The starting design is a 115-residue nanobody (VHH) modelled against a BlaI/MecI/CopY family transcriptional regulator from Alphaproteobacteria. Every structure here, and every gain, loss or neutral result, is computed rather than measured.

Target sequence: MQPPSPSEMAVLKTLWNEGALSAREVHARLGGPQDWSYSTTRTLISRMVEKGLVSRRDSHGLAVFAPALSKAAVLSGMVRRFSAQVFDLDAPLPASAFAGSPLLDDDDLAELETLLEQEGGEKEN

Starting nanobody: QLQLVESGGGLVQAGGSMRLSCAASRNIVRYVMGWHRQAPGKQRELVAKIDNRVADYADSVKGRFTISRDNTKNTVYLQMNSLKVEDTAVYYCAARRPGSTLAYWGQGTQVTVSS

This is the structural model for those sequences.
């Protein structure tokens, strides 16, 4: 799996922290800090839906977006790629290697451990 | 580990109402919460979920059931109105991280709708 770009990660972090949001709501969080037009935010989200990073659904006539992958799932893909490509490891680094991260709570780490132990549970693109 | 305990099930006449509760052992703010049900001989099906402020419902319950959450009480509710015999099932509370396919499950509460 290709890791999400910095822009894609910014969108995912917003959605992981807040849950499902409209494109306008995502733009309200990211447009200023990223210096993006609303059109840019909508285009990025649309491409992320096509790539399978974000899911779209309609709620009362409004499109809302949610992450298609958990934080742990995205991280597990990065960990597997990093372990294999950089350290030439047959097995990924354990979830405990990431316990010091302020962005990962105990539930994230437990899910990450589960995902790293699974055979074929992760797909690369 | 997040633990979920359902309550409020029981016997109710068709056309009646019932409210289910799901108490979580910890903060549920960053979870997608849901209710599923399993009738005898059938597969478990999603009934309702709530993600942030956005609720989704199975077609069979739209307009009759309402999911809500109270994050200060770590509790999720399912208000069931205009109950039908086909709503008879064990109802399970579920929680998952946004985007996750891995869920925490309660043990379930029986709802029986008599005609």
């Amino acid at each position: 799996m290709q890791p999400p770009s910095p822009s894609e990660m910014a969108v995912l972090k917003t959605l992981w922290n807040e849950g499902a949001l409209s494109a306008r709501e995502v733009h309200a969080r990211l447009g200023g800090p990223q210096d993006w037009s609303y059109s840019t935010t909508r285009t990025l989200i649309s491409r992320m839906v096509e790539k399978g990073l974000v899911s779209r659904r309609d709620s009362h006539g409004l499109a809302v977006f949610a992450p298609a992958l958990s934080k742990a799932a995205v991280l597990s893909g990065m960990v597997r790629r990093f372990s294999a490509q950089v350290f030439d490891l047959d097995a990924p680094l354990p979830a405990s290697a990431f316990a010091g991260s302020p962005l990962l709570d105990d539930d994230d780490l437990a899910e990450l451990e589960t995902l790293l132990e699974q055979e074929g549970g992760e797909k690369e693109n | 580990q997040l633990q979920l305990v359902e309550s409020g099930g029981g016997l109710v006449q068709a056309g009646g109402s019932m409210r289910l509760s799901c108490a979580a052992s910890r903060n549920i703010v960053r979870y997608v919460m849901g209710w599923h049900r399993q009738a005898p001989g059938k597969q478990r099906e999603l009934v309702a979920k709530i993600d942030n402020r956005v609720a989704d419902y199975a077609d069979s319950v739209k307009g009759r059931f309402t999911i809500s959450r109270d994050n200060t009480k770590n509790t999720v509710y399912l208000q069931m109105n205009s109950l039908k015999v086909e709503d008879t099932a064990v109802y399970y509370c579920a929680a998952r991280r946004p985007g996750s396919t891995l869920a925490y499950w309660g043990q379930g509460t029986q709802v029986t709708v008599s005609s």

Numbering is sequential along each chain and follows no antibody scheme. In CDR2, the binder's Asp51, Asn52 and Val54 gather around target Ala20, while binder Arg53 and Asp56 form salt bridges with target Glu25 and Arg57, respectively. In CDR3, Pro98 rests against target Trp16 and Pro67, and Gly99 shares a backbone hydrogen bond with target Ser70. Other CDR3 residues and part of CDR1 face the target's acidic patch of Asp105, Asp107, Asp108 and Glu111. All mutations are in the binder.

## Trial 1

Our model suggests that p.Arg97Gln/p.Gly99Tyr/p.Ser100His severely hinders recognition of the target. In the starting design, Arg97 pairs with target Asp105 and Asp108, Gly99 bonds to target Ser70, and Ser100 bonds to target Glu111. The variant cannot be placed reliably. Lost charge and added bulk are both plausible causes, and the starting design remains the running best.

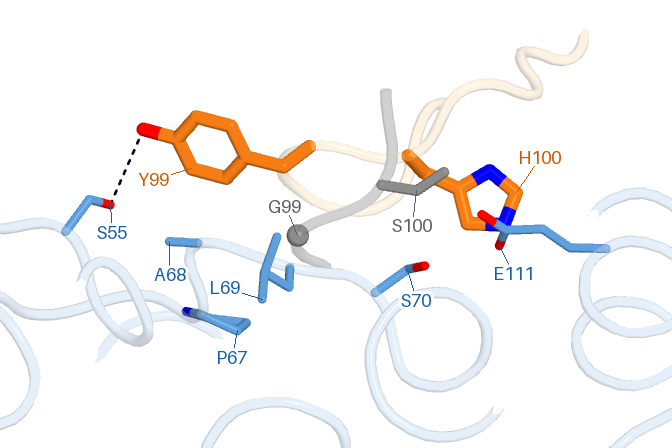
Mutations p.Gly99Tyr/p.Ser100His, with old side chains gray, new ones orange, and target Ser55, Pro67, Ala68, Leu69, Ser70 and Glu111 blue. Only one of the repeated predictions is pictured each time, with dashes for its possible hydrogen bonds; the text goes by what most predictions agree on, which may be fewer bonds.

## Trial 2

With p.Asp51Pro, the binder's predicted hold on the target loosens sharply. Asp51 lies against target Gly19 and Ala20 and hydrogen-bonds to the latter's backbone. Proline cannot supply that side-chain bond and also restricts the loop, which may explain why no dependable binding arrangement emerges. Asp51 stays.

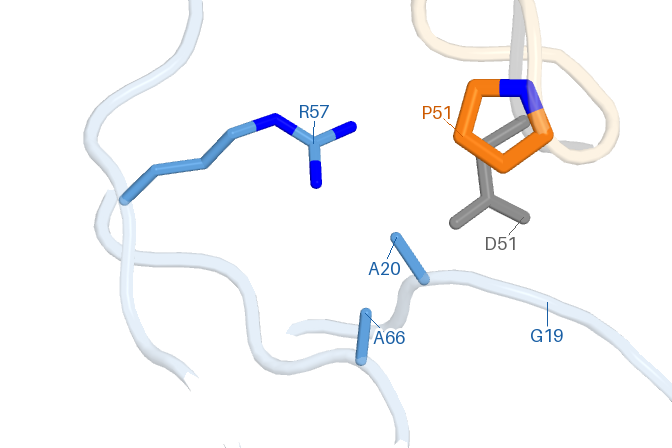
Mutation p.Asp51Pro beside target Gly19, Ala20, Arg57 and Ala66.

## Trial 3

Carrying p.Tyr104Trp, the nanobody is predicted to bind about as well as the running best. Tyrosine hydrogen-bonds to target Asp107, whereas tryptophan simply rests against it. The broader ring may make up for the lost bond, but the mutation is not kept.

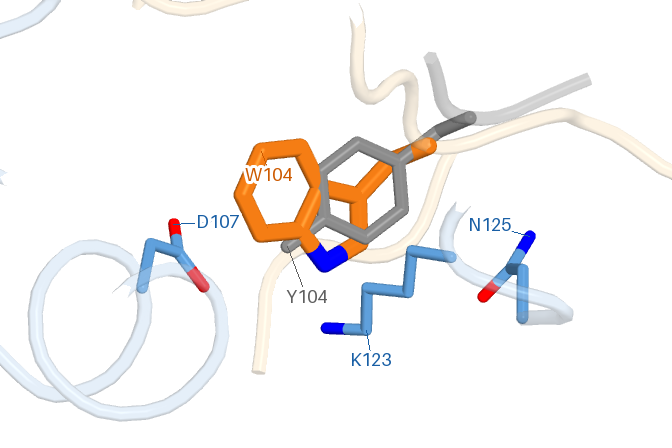
Mutation p.Tyr104Trp with target Asp107, Lys123 and Asn125.

## Trial 4

Our model suggests that p.Ser100Gly has little effect on recognition. Serine's hydrogen bond to target Glu111 disappears, and glycine only grazes target Ser70 and Glu111. That bond therefore seems to contribute little on balance. The running best retains serine.

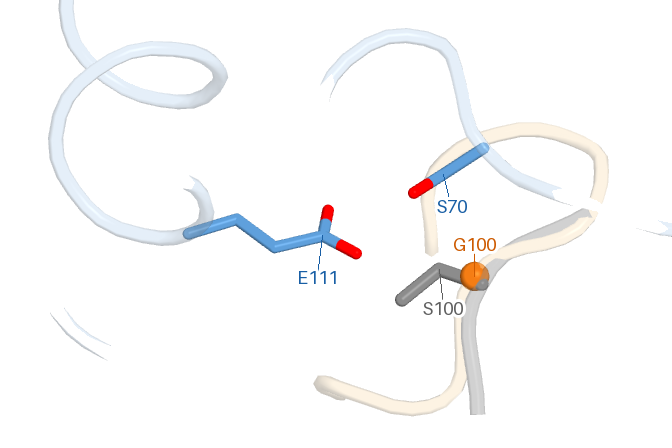
Mutation p.Ser100Gly near target Ser70 and Glu111.

## Trial 5

With p.Tyr31Phe/p.Asp56Glu/p.Gly99Ile, the modelled hold becomes much looser. The set removes the hydroxyl through which Tyr31 bonds to target Asp107, lengthens the acid paired with target Arg57, and adds a branched side chain where Gly99 meets target Ser70. The resulting placement is too uncertain to show which change matters, and all are dropped.

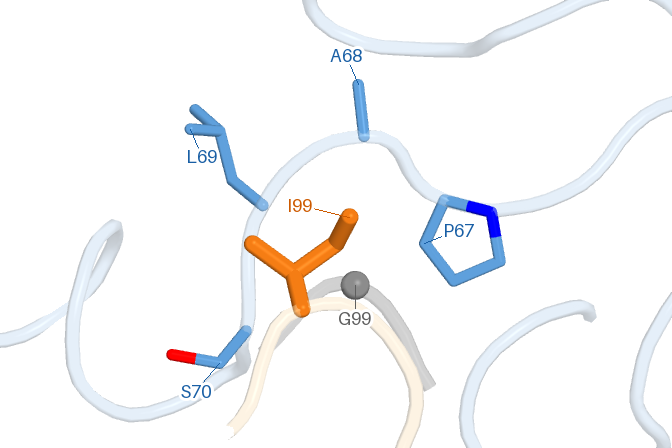
Mutation p.Gly99Ile alongside target Pro67, Ala68, Leu69 and Ser70.

## Trial 6

Carrying p.Ser100Arg, the nanobody is expected to be a far weaker binder than the running best. Arginine could in principle turn serine's hydrogen bond with target Glu111 into a salt bridge, yet the model finds no convincing complex. Since glycine is tolerated here, size is a likely problem. Ser100 stays.

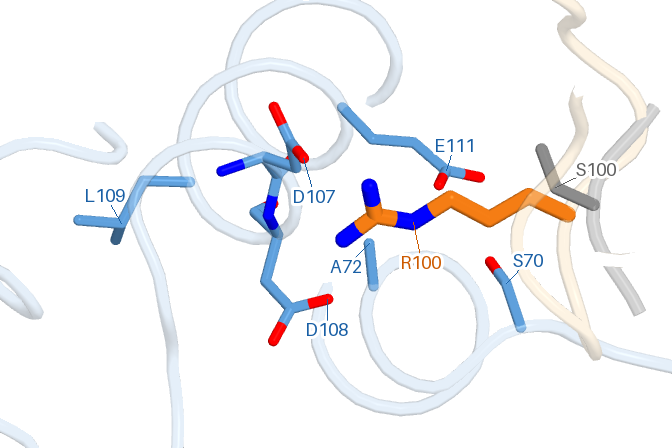
Mutation p.Ser100Arg laid onto the earlier design's pose, with target Ser70, Ala72, Asp107, Asp108, Leu109 and Glu111.

## Trial 7

Our model suggests that p.Asn52Leu/p.Gly99Ser/p.Ser100Ala greatly impairs recognition. Asn52 bonds to the target backbone at Glu18 and Ala20, which a leucine side chain cannot do. Serine at 99 may disturb the backbone bond to target Ser70, and alanine at 100 lacks the hydroxyl that reaches target Glu111. Without a trustworthy structure these effects remain entangled, and the set is discarded.

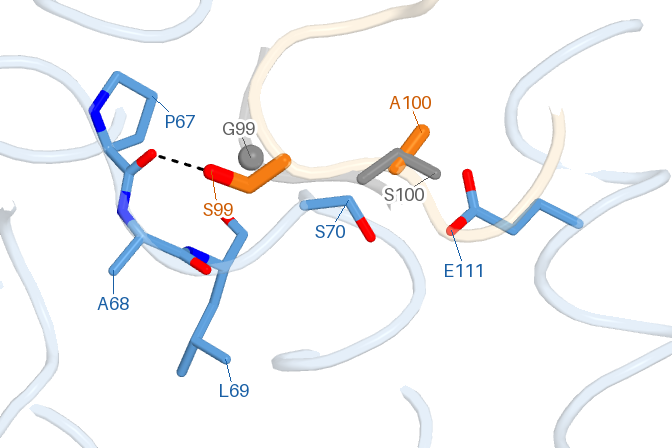
Mutations p.Gly99Ser/p.Ser100Ala with target Pro67 through Ser70 and Glu111.

## Trial 8

With p.Arg97Lys, the predicted hold on the target tightens. Lysine forms salt bridges with target Asp105 and Asp108 just as arginine does, so a positive charge still faces the acidic patch. The contacts do not explain the gain. This variant becomes the running best.

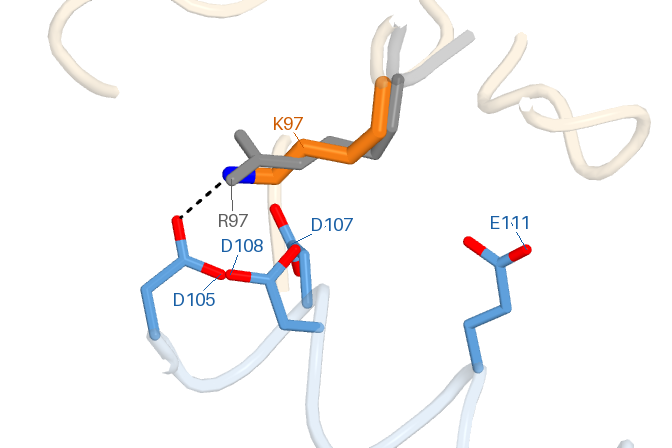
Mutation p.Arg97Lys facing target Asp105, Asp107, Asp108 and Glu111.

## Trial 9

Carrying p.Tyr31Asn/p.Gly99Glu/p.Leu102Val, the nanobody is predicted to bind much more weakly than the running best. Tyr31 and Leu102 reach target Asp107 and Glu111, respectively, and their shorter replacements may fall short. Glutamate at 99 adds bulk beside target Ser70 and negative charge to a loop facing acids. These remain inferences, since the variant has no reliable placement, and nothing is carried forward.

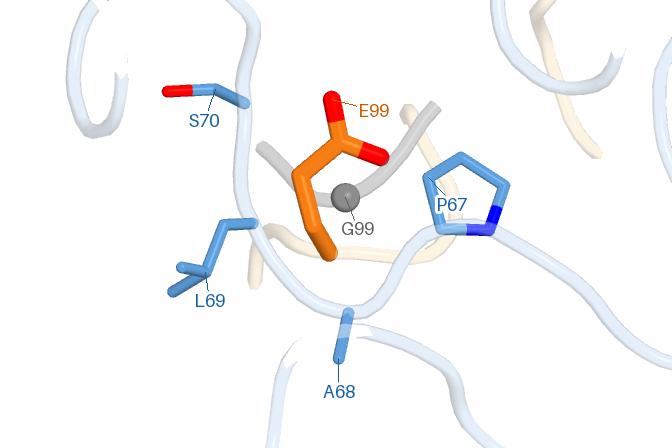
Mutation p.Gly99Glu beside target Pro67, Ala68, Leu69 and Ser70.

## Trial 10

Our model suggests that p.Arg26Asn/p.Val54Phe/p.Tyr104Lys enhances recognition of the target. Phe54 keeps valine's contacts with target Ala20 and Val64 and extends to target Ser59 and Leu62, covering more of a largely nonpolar surface. Asn26 gives up arginine's salt bridge with target Asp107 and has no lasting contact, while Lys104 forms a bridge to that same acid in place of tyrosine's hydrogen bond.

Elsewhere, the backbone of binder Leu2 gains a bond to target Asp107, and binder Asn52 stops packing against target Glu18. Wider packing and the relocated charge could both help, but no mutation is isolated. All three enter the running best.

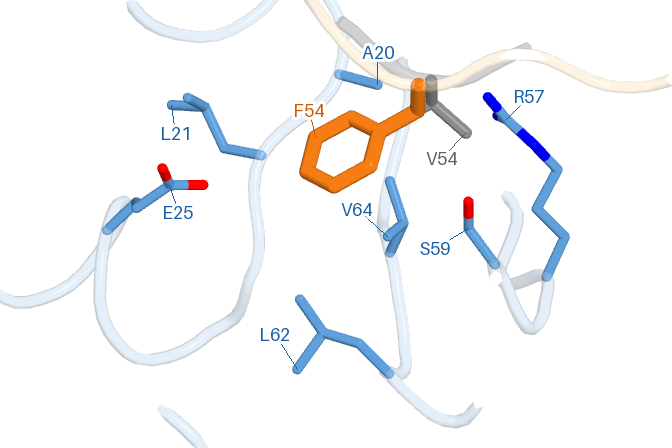
Mutation p.Val54Phe among target Ala20, Leu21, Glu25, Arg57, Ser59, Leu62 and Val64.

## Trial 11

With p.Arg30Gln, the computed hold is essentially unchanged. Both side chains lie against target Asn17 and hydrogen-bond to it, so this neutral partner seems not to need a charge. Binder Lys97 gains packing against target Asp108 without evident benefit. Arg30 stays.

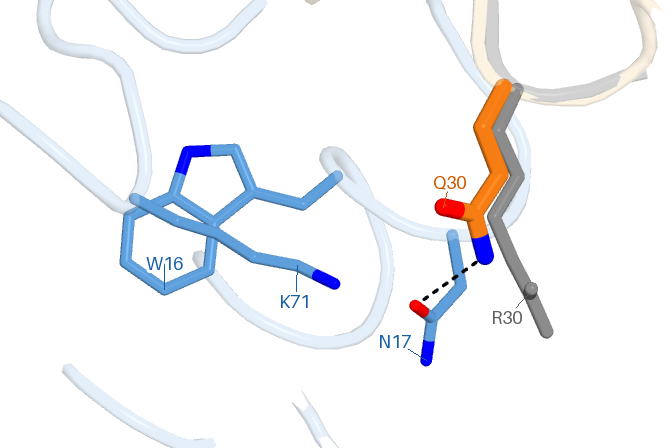
Mutation p.Arg30Gln with target Trp16, Asn17 and Lys71.

## Trial 12

Carrying p.Lys104Asn, the nanobody is expected to bind much like the running best. A hydrogen bond to target Asp107 replaces lysine's salt bridge and packing. A neutral polar group apparently suffices, which argues against crediting the gain in trial 10 to this charge alone. Lys104 is retained.

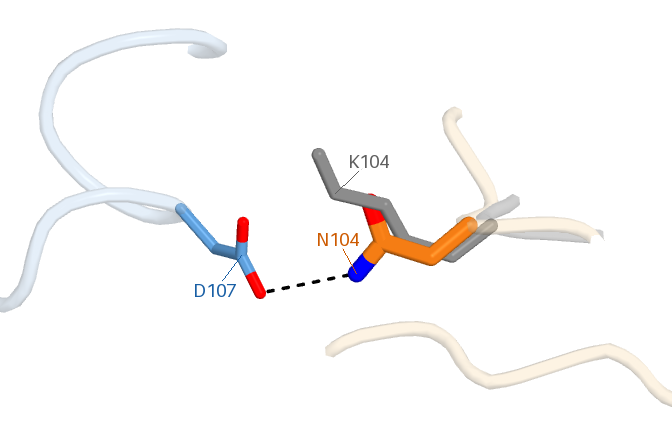
Mutation p.Lys104Asn next to target Asp107.

## Trial 13

Our model suggests that p.Ser100Leu strongly hinders recognition. Leucine presses against target Glu111 where serine makes a hydrogen bond. The losses spread: binder Pro98 leaves target Trp16, and binder Gly99 and Leu2 lose their backbone bonds to target Ser70 and Asp107. The added bulk probably displaces CDR3, and the mutation is dropped.

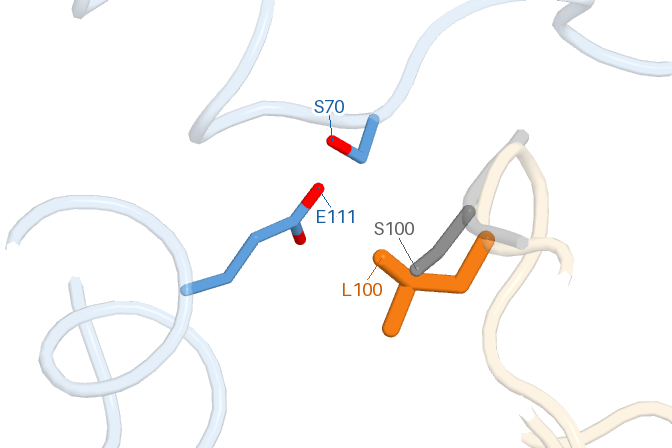
Mutation p.Ser100Leu near target Ser70 and Glu111.

## Trial 14

With p.Ser100Lys, the predicted hold loosens. Lysine replaces the hydrogen bond to target Glu111 with packing and a salt bridge, and binder Asp51 gains a bridge to target Arg57. However, binder Leu102 loses contact with target Glu111, and binder Leu2 loses its bond to target Asp107. Matching the charge seems not to repay the cost of fitting a long side chain here, so serine stays.

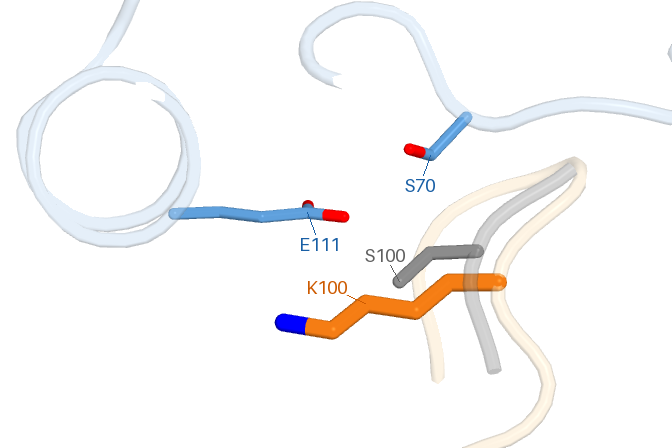
Mutation p.Ser100Lys with target Ser70 and Glu111.

## Trial 15

Carrying p.Lys104Arg, the nanobody has about the same predicted affinity as the running best. Arginine only brushes target Asp107, with which lysine forms a salt bridge. This again suggests that the bridge is dispensable. The running best is unchanged.

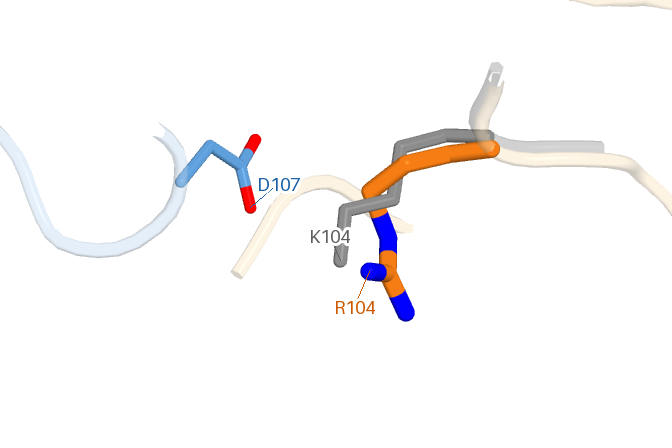
Mutation p.Lys104Arg beside target Asp107.

## Trial 16

Our model suggests that p.Phe54Tyr leaves recognition about the same. The ring still covers target Ala20, Ser59, Leu62 and Val64, and the hydroxyl adds a hydrogen bond to target Glu25. That bond may only offset the cost of taking the hydroxyl out of water. Phe54 stays.

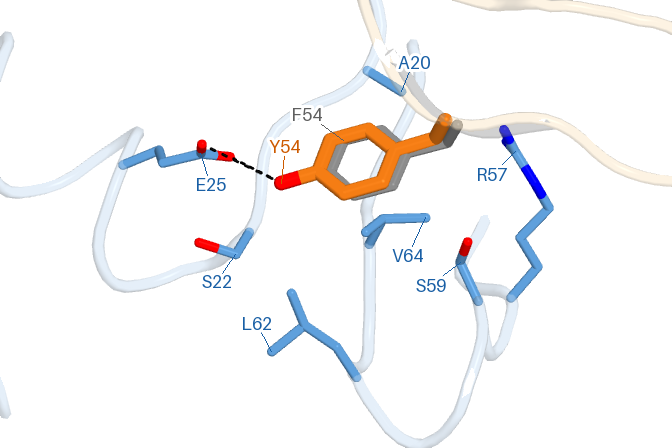
Mutation p.Phe54Tyr among target Ala20, Ser22, Glu25, Arg57, Ser59, Leu62 and Val64.

## Trial 17

With p.Asp51Gln/p.Arg53His/p.Phe54Trp, the modelled hold loosens greatly. Gln51 bonds to target Arg57 and lies against target Gly19 and Ala20, but lacks aspartate's bond to the target backbone. His53 offers target Glu25 a hydrogen bond in place of a salt bridge. Trp54 touches the same residues as phenylalanine, and binder Asn52 regains packing against target Glu18. The lost backbone bond and charge pair are plausible causes, though tryptophan's bulk cannot be excluded. The set is not kept.

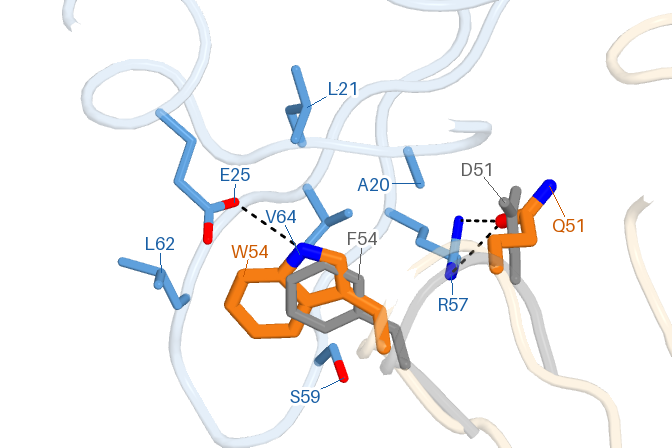
Mutations p.Asp51Gln/p.Phe54Trp with target Ala20, Leu21, Glu25, Arg57, Ser59, Leu62 and Val64.

## The final design

The overall best is the design from trial 10, carrying p.Arg26Asn/p.Val54Phe/p.Arg97Lys/p.Tyr104Lys. It is predicted to be a far better binder than the starting design, and its interface is modelled with confidence.

Final nanobody: QLQLVESGGGLVQAGGSMRLSCAASNNIVRYVMGWHRQAPGKQRELVAKIDNRFADYADSVKGRFTISRDNTKNTVYLQMNSLKVEDTAVYYCAARKPGSTLAKWGQGTQVTVSS

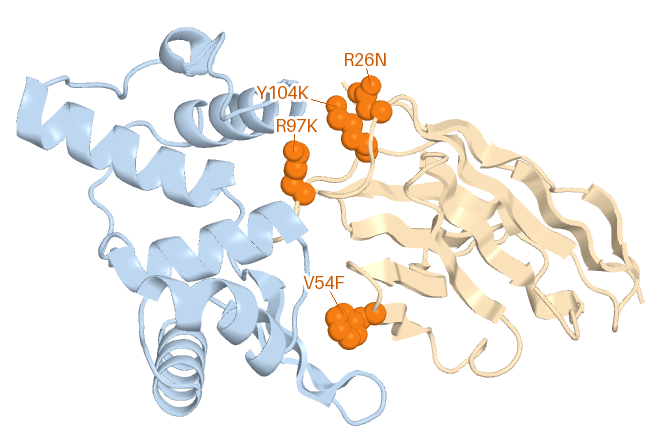
The whole final complex, with the target pale blue, the binder pale orange, and side chains that differ from the start as orange spheres.

## What this target wants

In CDR2, the predictions favor short polar side chains, Asp51 and Asn52, bonded to the target backbone around Ala20, with Arg53 and Asp56 paired to target Glu25 and Arg57. Of these, only Asp51 is mutated alone, and only to proline. At binder position 54, phenylalanine and tyrosine serve about equally against target Ala20, Ser59, Leu62 and Val64, although the ring's advantage over valine is not isolated.

In CDR3, they favor lysine over arginine at 97, facing target Asp105 and Asp108, followed by a compact stretch: Pro98 against target Trp16 and Pro67, Gly99 bonded to target Ser70, and serine or glycine at 100. Binder positions 30 and 104 are more forgiving and accept charged or neutral residues.

The predictions argue against proline at binder position 51 and large side chains at 100, even those that complement the target's charge. Replacing binder Gly99 also looks risky, since every such variant fares far worse, though each carries other mutations too. Overall, they favor preserving the backbone hydrogen bonds across the interface over adding a side-chain contact at their expense.